# Fitting a minibinder to a Closterium DUF952 protein

The binder covers a largely hydrophobic surface on a DUF952 domain-containing protein from the Closterium peracerosum-strigosum-littorale complex. A target helix presents leucine, methionine and phenylalanine side chains, with loops and strands on its flanks.

Target sequence: MAEQAAPPDHEFVYRISPEAEWRHAQAAGRFVGSDFDRQSGFIHLSTADQVGGTVLMFFAGRDDLMLLQIRAHTLGARLVYEPVPDLGLFPHLYCLAPPTDPSASRRSEEAGEEEGVSGMALSAVVQAVKLPLKDGVHMLPSFLSAS

Starting minibinder, 94 residues: MEELTLEEIDEAQREVRRKRGLSEDDGISGVDTLFNALKEIARLALSGDKREARRLAKELARHFNYAAKRFGFTPEEVETLKRLKKKVIKLAKQ

Co-folded model of the target and the binder:
């Protein structure tokens, strides 16, 4: 468990995403997040041990959820772990410019055309799995409890 | 007796939806989320999965105030939810 010194990083972070949101990202070629993300100024993500609580508290009863597994290192320095009052450190992705684009230094004019949100590259998503709701309970993948 | 807890949550949920003018055609609304979370935990506890029910009950307790504010519950609705939360937590600890 991570009760010792603050964890330095995580290999994976996760997005709990309605299927429609994921479908839109696939069609658009990038993940721009929800209205709530845009109002917050960052994409809300979860660590493996935060997924269950986030599903319960913000998505309970929904049968249209995907879990996106994202390799954290591909997100670069725009992935920041920030305190949420009373809840601890959560991964927040600040997508002000593409963090993994090799031409990022030359993309400042293109980023202006995208009006401050460039989104997450879909290549960061290692896999997308459904989160089924069975008998009123979300069934989480066992790989979330392996540590 | 533990099955009455699920019925109590359902009744409270229906009352909140009724007060908000929501019908079954409106689907899942933000006001449903905490009720659905309470039911999910209660179902786990009743099925005998007490360890998972207790784990999720801890998460619910940690997030309760944040979620109640985010979804815009009235003070009266928050008190109802707190009462139901206590019952669900007790059910998970048995």
């Amino acid at each position: 468990m991570a009760e010792q010194a603050a964890p330095p990083d995580h290999e994976f972070v996760y997005r709990i995403s309605p299927e429609a949101e994921w479908r839109h990202a696939q069609a658009a070629g990038r993940f721009v997040g929800s209205d709530f993300d845009r109002q917050s100024g960052f994409i809300h993500l979860s660590t493996a041990d935060q997924v269950g609580g986030t599903v319960l508290m913000f998505f309970a009863g929904r049968d249209d959820l995907m879990l996106l597994q994202i390799r954290a290192h591909t997100l670069g320095a725009r992935l920041v772990y920030e305190p949420v009052p009373d809840l601890g450190l959560f991964p927040h992705l600040y997508c002000l410019a593409p963090p993994t684009d090799p031409s990022a230094s030359r993309r400042s004019e293109e980023a202006g055309e995208e009006e401050g949100v460039s989104g997450m590259a879909l290549s960061a998503v290692v896999q997308a799995v459904k989160l089924p709701l069975k008998d009123g309970v979300h069934m989480l993948p066992s790989f979330l409890s392996a540590s | 007796m533990e099955e009455l807890t699920l019925e109590e949550i359902d009744e409270a949920q229906r009352e909140v939806r009724r007060k908000r003018g929501l019908s079954e055609d409106d689907g899942i609304s933000g006001v449903d989320t905490l009720f659905n979370a309470l039911k999910e935990i209660a179902r786990l506890a009743l099925s005998g999965d007490k360890r998972e029910a207790r784990r999720l009950a801890k998460e619910l307790a940690r997030h309760f105030n944040y979620a109640a504010k985010r979804f815009g519950f009235t003070p009266e609705e928050v008190e109802t939810l707190k009462r139901l939360k206590k019952k669900v937590i007790k059910l998970a600890k048995q």

The binder's second helix lies against target Leu56, Phe58 and the loops around Ala60 and Val137. Its third helix reaches target Phe36, Leu56, Met57, Phe58, Val84 and Leu87.

All structures and effects here come from computational prediction, and no binding has been measured. Each trial makes substitutions in the binder and is compared with the parent sequence, the best design up to that point.

## Trial 1: H63Y

Is the H63Y variant a gain or a loss for binding?

Prediction: Seemingly neither; a wash.

Binder His63, on the third helix, rests against target Met57 and Leu87. The larger tyrosine keeps these neighbors and also reaches target Gly53, Phe58 and Phe90. An aromatic ring suits such surroundings, yet the wider contact brings no clear benefit. The parent sequence stays.

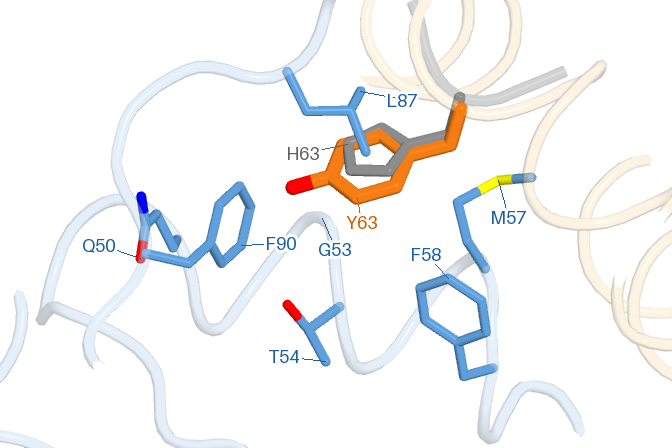
H63Y near target Met57, Phe58, Leu87 and Phe90, with the old side chain gray, the new one orange and target residues blue. The close-ups each come from a single predicted structure, whose polar contacts are dashed; only those that persist from model to model count as bonds in the text.

## Trial 2: A37E/E59Q

Is binding lower or higher after A37E/E59Q?

Prediction: Much lower.

Binder Ala37, on the second helix, sits against target Leu56, while Glu59, on the third, only grazes target Gly53 and Met57. The variant cannot be placed reliably on the target. A charged glutamate pressed against leucine is a plausible cause, though the paired substitution prevents certainty. Neither is kept.

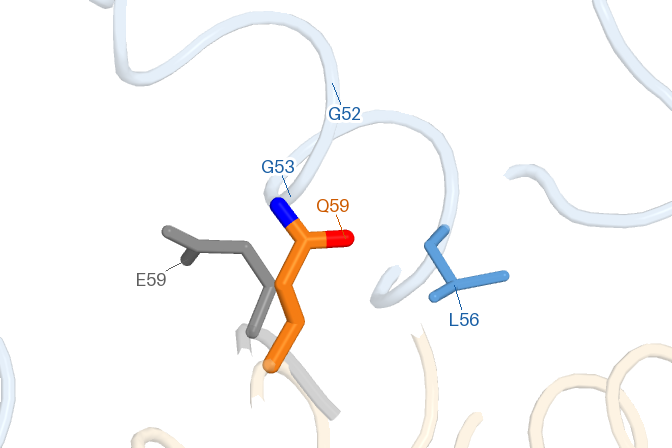
E59Q beside target Gly52, Gly53 and Leu56.

## Trial 3: L34F/A37L

Does L34F/A37L improve binding, or is it a liability?

Prediction: It's a major liability.

In the parent sequence, Leu34 brushes target Met57 and Ala37 meets target Leu56. Both replacements are hydrophobic, but the model finds no dependable arrangement of the complex. Their added bulk may leave the second helix too little room. Both are dropped.

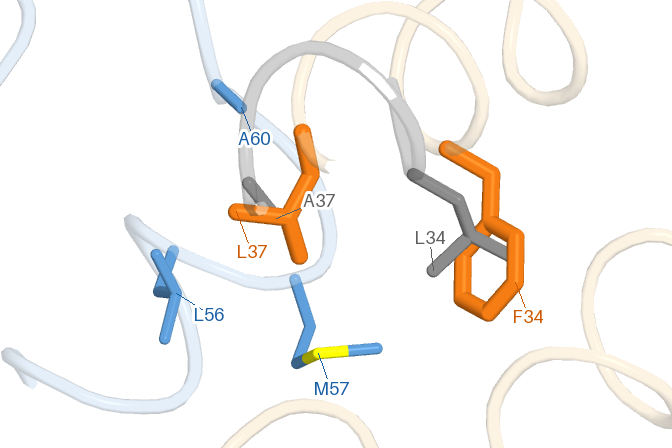
L34F and A37L near target Leu56, Met57 and Ala60.

## Trial 4: E40N

Does E40N count as a gain or a loss for binding?

Prediction: Seemingly a loss.

Binder Glu40, on the second helix, lies along target Leu56 and Val137 and hydrogen-bonds to the backbone of target His138. The shorter, uncharged asparagine bonds to the backbone of target Gly136 instead and gives up the packing. That exchange appears unfavorable here, so Glu40 stays.

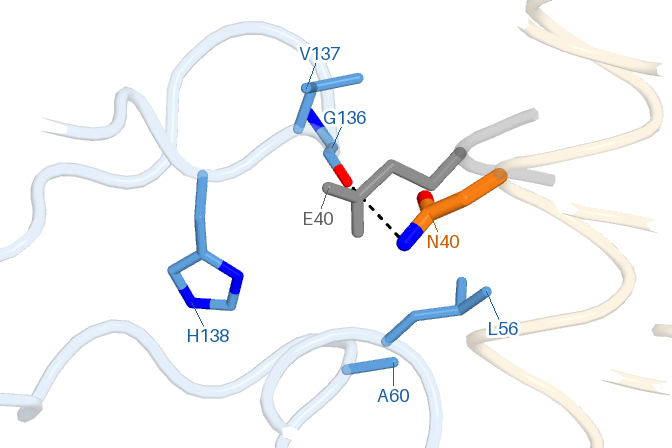
E40N beside target Leu56, Gly136, Val137 and His138.

## Trial 5: L60F

After L60F, is binding lower or higher?

Prediction: Much higher.

Binder Leu60, on the third helix, contacts target Met57, and phenylalanine keeps the same partner, so the contacts alone do not explain the gain. Aromatic rings often pair well with methionine's polarizable sulfur, and this one may also fill the space better. L60F enters the parent sequence.

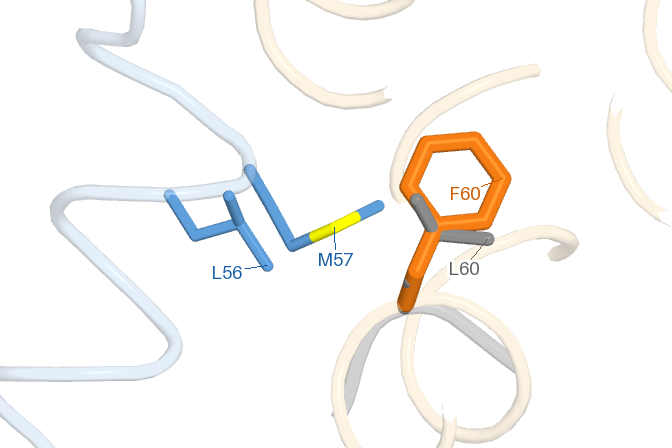
L60F beside target Leu56 and Met57.

## Trial 6: Y66W/R70I

Does Y66W/R70I help binding, or is it a liability?

Prediction: It's a liability.

On the binder's third helix, Tyr66 spans target Phe58, Val84 and Leu87, and Arg70 lies against target Phe36 and Phe58. Tryptophan loses Phe58, and the shorter isoleucine loses Phe36. Either loss could matter, since both thin the coverage of an aromatic patch. The parent sequence stands.

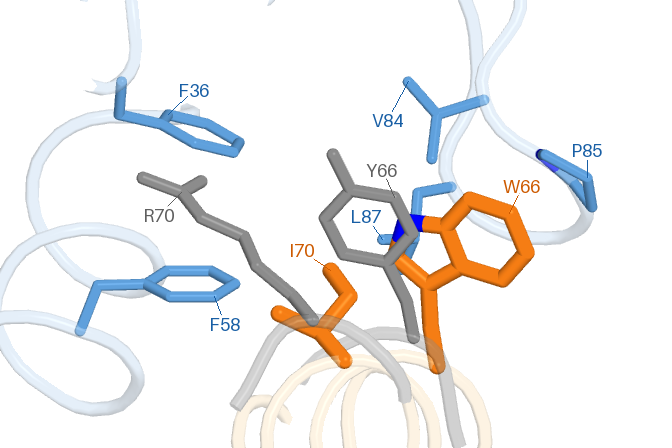
Y66W and R70I among target Phe36, Phe58, Val84 and Leu87.

## Trial 7: T33I/F60L

Is the T33I/F60L variant a gain or a loss for binding?

Prediction: Seemingly a loss.

Replacing Thr33 with isoleucine extends this second-helix contact from target Phe58 to Met57 and Phe59 as well. Binder Leu60 still meets target Met57, but binder Ala67 loses touch with target Phe58. Undoing the favorable L60F probably costs something, and T33I's own effect is unknown. Neither is carried forward.

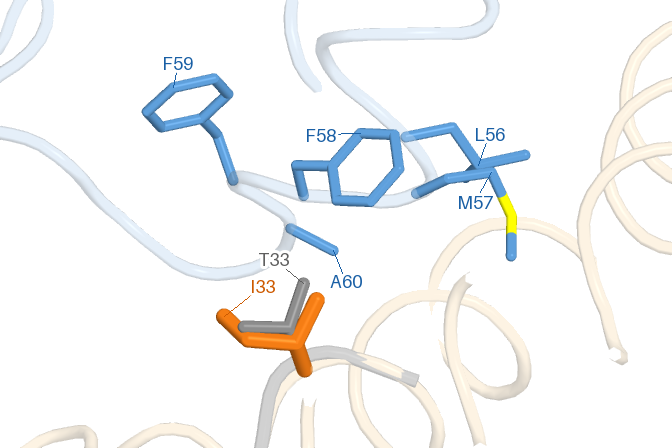
T33I near target Met57, Phe58 and Phe59.

## Trial 8: H63Y/F71W

Is binding lower or higher with H63Y/F71W?

Prediction: Higher.

Binder Tyr63 keeps histidine's contacts with target Gly53, Met57 and Leu87 and adds Phe90. Farther along the third helix, Trp71 retains phenylalanine's contact with target Phe58 and hydrogen-bonds to the backbone of target Met57, which its indole NH makes possible. Binder Ala67 also gains contact with that methionine.

H63Y alone is neutral in trial 1, which hints at a role for tryptophan, but that comparison lacks binder Phe60. Both substitutions join the parent sequence.

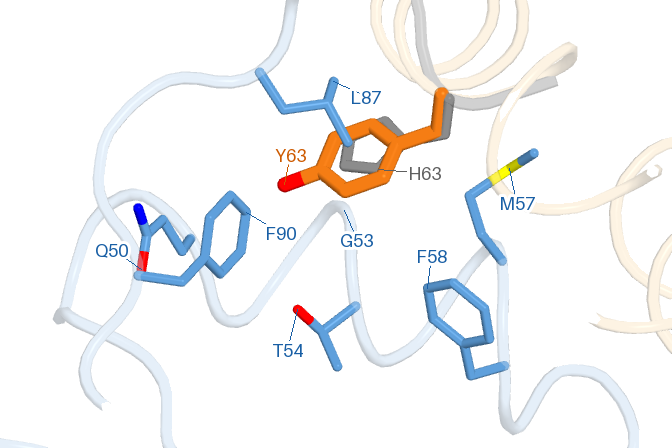
H63Y among target Gly53, Met57, Leu87 and Phe90.

## Trial 9: A37V/F60Y

Does A37V/F60Y improve binding, or is it a liability?

Prediction: It's a serious liability.

Binder Val37 still meets target Leu56, and Tyr60 still meets target Met57. Nearby, however, binder Leu34 loses target Met57, and binder Asn36 loses its packing and backbone hydrogen bond with target Ala60. The branched valine or the added hydroxyl may nudge the second helix out of position. Both are discarded.

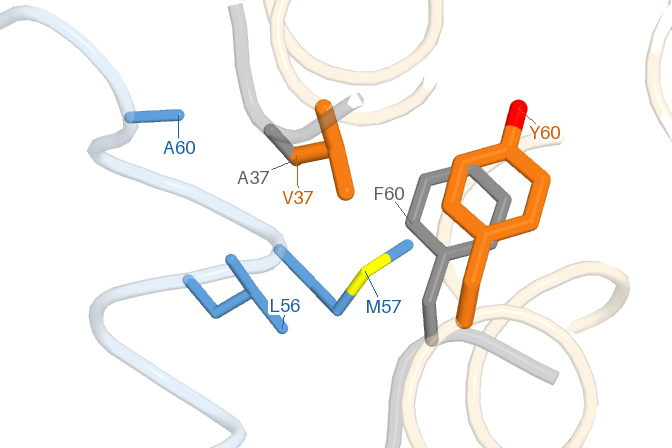
A37V and F60Y near target Leu56, Met57 and Ala60.

## Trial 10: N36Q/E40N

Is N36Q/E40N a gain or a loss for binding?

Prediction: Seemingly neither; the two designs are about level.

Lengthening binder Asn36 to glutamine preserves contact with target Ala60 but forfeits the backbone hydrogen bond there and the contact with target Gly61. Binder Asn40 again trades target Leu56, Val137 and His138 for Gly136.

Other contacts shift too, including a new hydrogen bond from binder Glu59 to the backbone of target Gly53. This may offset the losses, suggesting that E40N's cost depends on context. The parent sequence is unchanged.

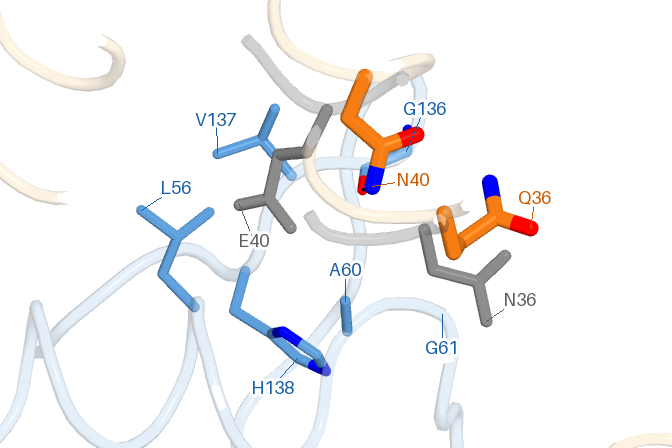
N36Q and E40N near target Ala60, Gly61, Gly136 and His138.

## Trial 11: F60W/Y66F

Is binding lower or higher after F60W/Y66F?

Prediction: Far lower.

Binder Trp60 remains on target Met57, while Phe66 holds target Phe58 but loses Val84 and Leu87. Binder Ala67's contact and Trp71's hydrogen bond with target Met57 also disappear. An oversized ring at 60, the missing hydroxyl at 66, or both may unsettle the third helix. Neither is kept.

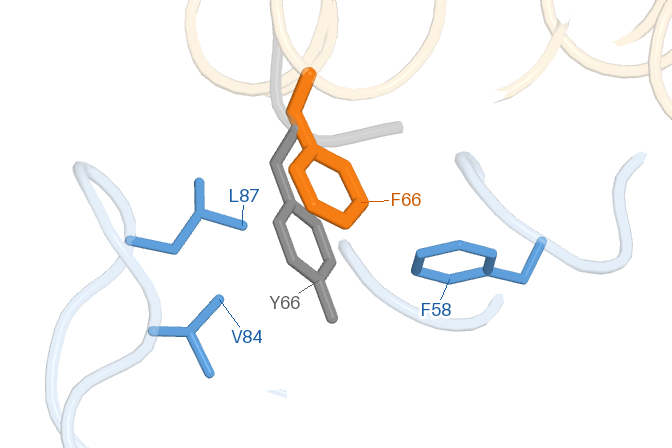
Y66F beside target Phe58, Val84 and Leu87.

## Trial 12: A37P/Y63F

Does A37P/Y63F benefit binding, or is it a liability?

Prediction: It's a severe liability.

The parent sequence has Ala37 against target Leu56 and Tyr63 among target Gly53, Met57, Leu87 and Phe90. The variant yields no trustworthy complex. Proline lacks the backbone NH that a helix needs, making it the likelier cause, although removing tyrosine's hydroxyl may contribute. Both are dropped.

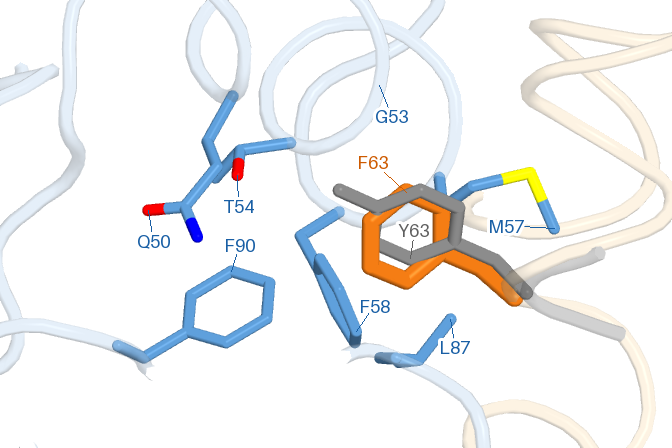
Y63F, with the variant laid onto the parent sequence's pose, near target Met57, Leu87 and Phe90.

## Trial 13: E24V

Is the E24V variant a gain or a loss for binding?

Prediction: Seemingly neither; a wash.

Binder position 24 lies in a loop and makes no consistent target contact as either glutamate or valine. That probably explains why exchanging a charge for a hydrophobic group matters so little. Glu24 stays.

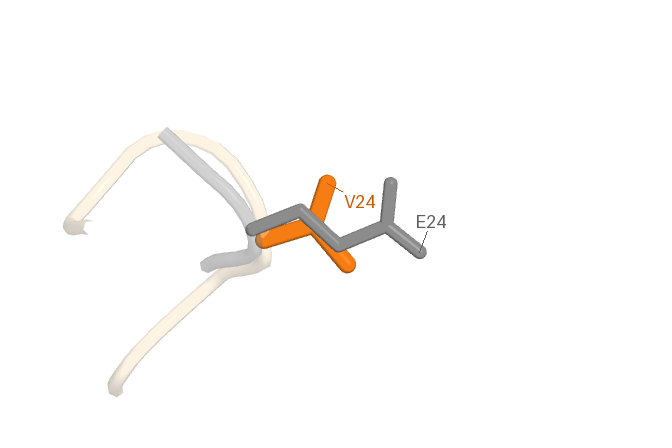
E24V, with no target residue close enough to be drawn.

## Trial 14: L34H/Y66A

After L34H/Y66A, is binding lower or higher?

Prediction: Much lower.

Binder His34 keeps leucine's contact with target Met57, though it is more polar. Ala66 cannot reach target Phe58, Val84 or Leu87, and neighboring binder Ala67 also loses target Phe58. Removing the tyrosine ring is the more evident explanation, but histidine may share the cost. The parent sequence stands.

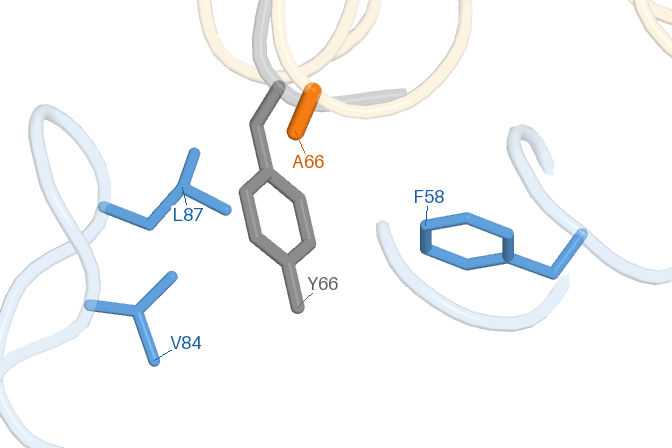
Y66A near target Phe58, Val84 and Leu87.

## Trial 15: L44E/R70A

Does L44E/R70A improve binding, or is it a liability?

Prediction: It's a liability.

Binder Leu44, on the second helix, covers target Val137, which glutamate only skims. Ala70 loses target Phe36 and scarcely reaches Phe58, whereas arginine offers these rings a long chain and a flat, charged tip. A new hydrogen bond between binder Glu40 and target His138 apparently cannot compensate. Neither substitution is kept.

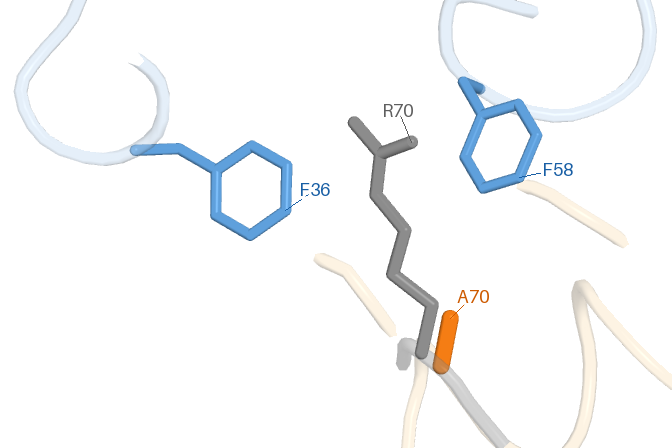
R70A near target Phe36 and Phe58.

## Trial 16: L56R/R62K

Is L56R/R62K a gain or a loss for binding?

Prediction: Seemingly a gain.

On the third helix, binder Leu56 touches the target's own Leu56. Arginine instead hydrogen-bonds to the backbone of target His138, while binder Glu40 loses its bond to that backbone. Binder Lys62 keeps Arg62's packing on target Leu87 without its backbone hydrogen bond. Binder Thr33 and Glu59 gain contacts with target Ala60 and Gly53, respectively.

Arg56's long polar reach may suit this edge of the site, but the two substitutions cannot be credited separately. Both are carried forward.

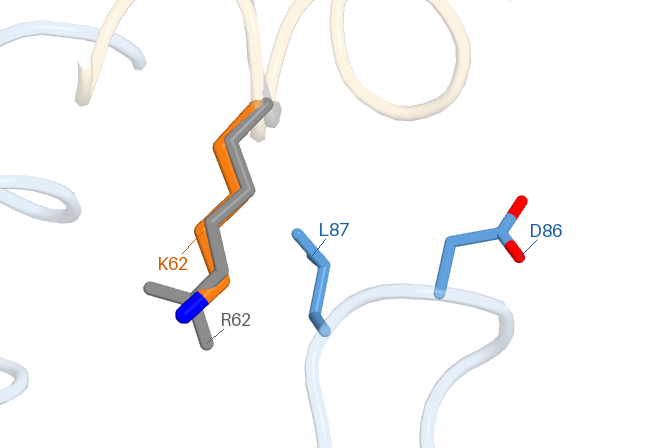
R62K beside target Asp86 and Leu87.

## The resulting design

The best design overall comes from trial 16 and carries L56R/L60F/R62K/H63Y/F71W. It is predicted to bind far better than the starting design, with a confidently modelled interface.

Final sequence: MEELTLEEIDEAQREVRRKRGLSEDDGISGVDTLFNALKEIARLALSGDKREARRRAKEFAKYFNYAAKRWGFTPEEVETLKRLKKKVIKLAKQ

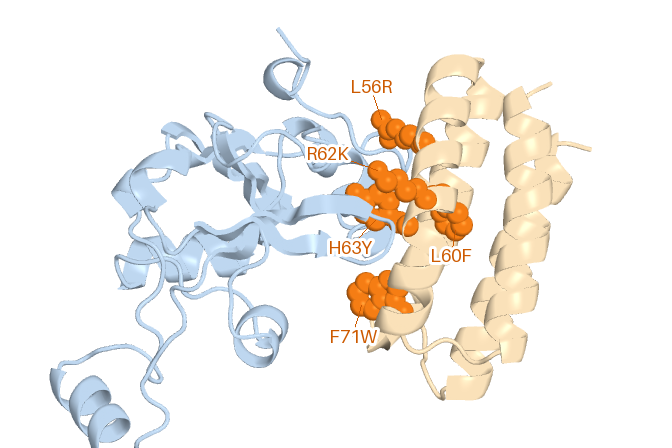
The whole final complex, with the target pale blue, the binder pale orange and side chains that differ from the start as orange spheres.

## What this target wants

The predictions favor close, well-sized packing around target Met57 and Phe58. Phenylalanine at binder position 60 has the clearest support, as the only substitution to bring a gain by itself. Binder Tyr63 and Trp71 are favored together, combining aromatic packing with a backbone hydrogen bond. Binder Tyr66 covers target Phe58, Val84 and Leu87, and Arg70 reaches target Phe36 and Phe58. Every variant replacing either fares worse, although each has a second substitution.

At the edges, the favored design keeps binder Leu44 on target Val137, Glu40 along target Leu56 and Val137, and Asn36 bonded to the backbone of target Ala60. It pairs Arg56, which reaches the backbone of target His138, with Lys62 on target Leu87.

Opposite target Leu56, the predictions favor a small alanine at binder position 37. They argue against charge, bulk or proline there, and against rings larger than phenylalanine at binder position 60, with the caution that all this evidence comes from paired substitutions.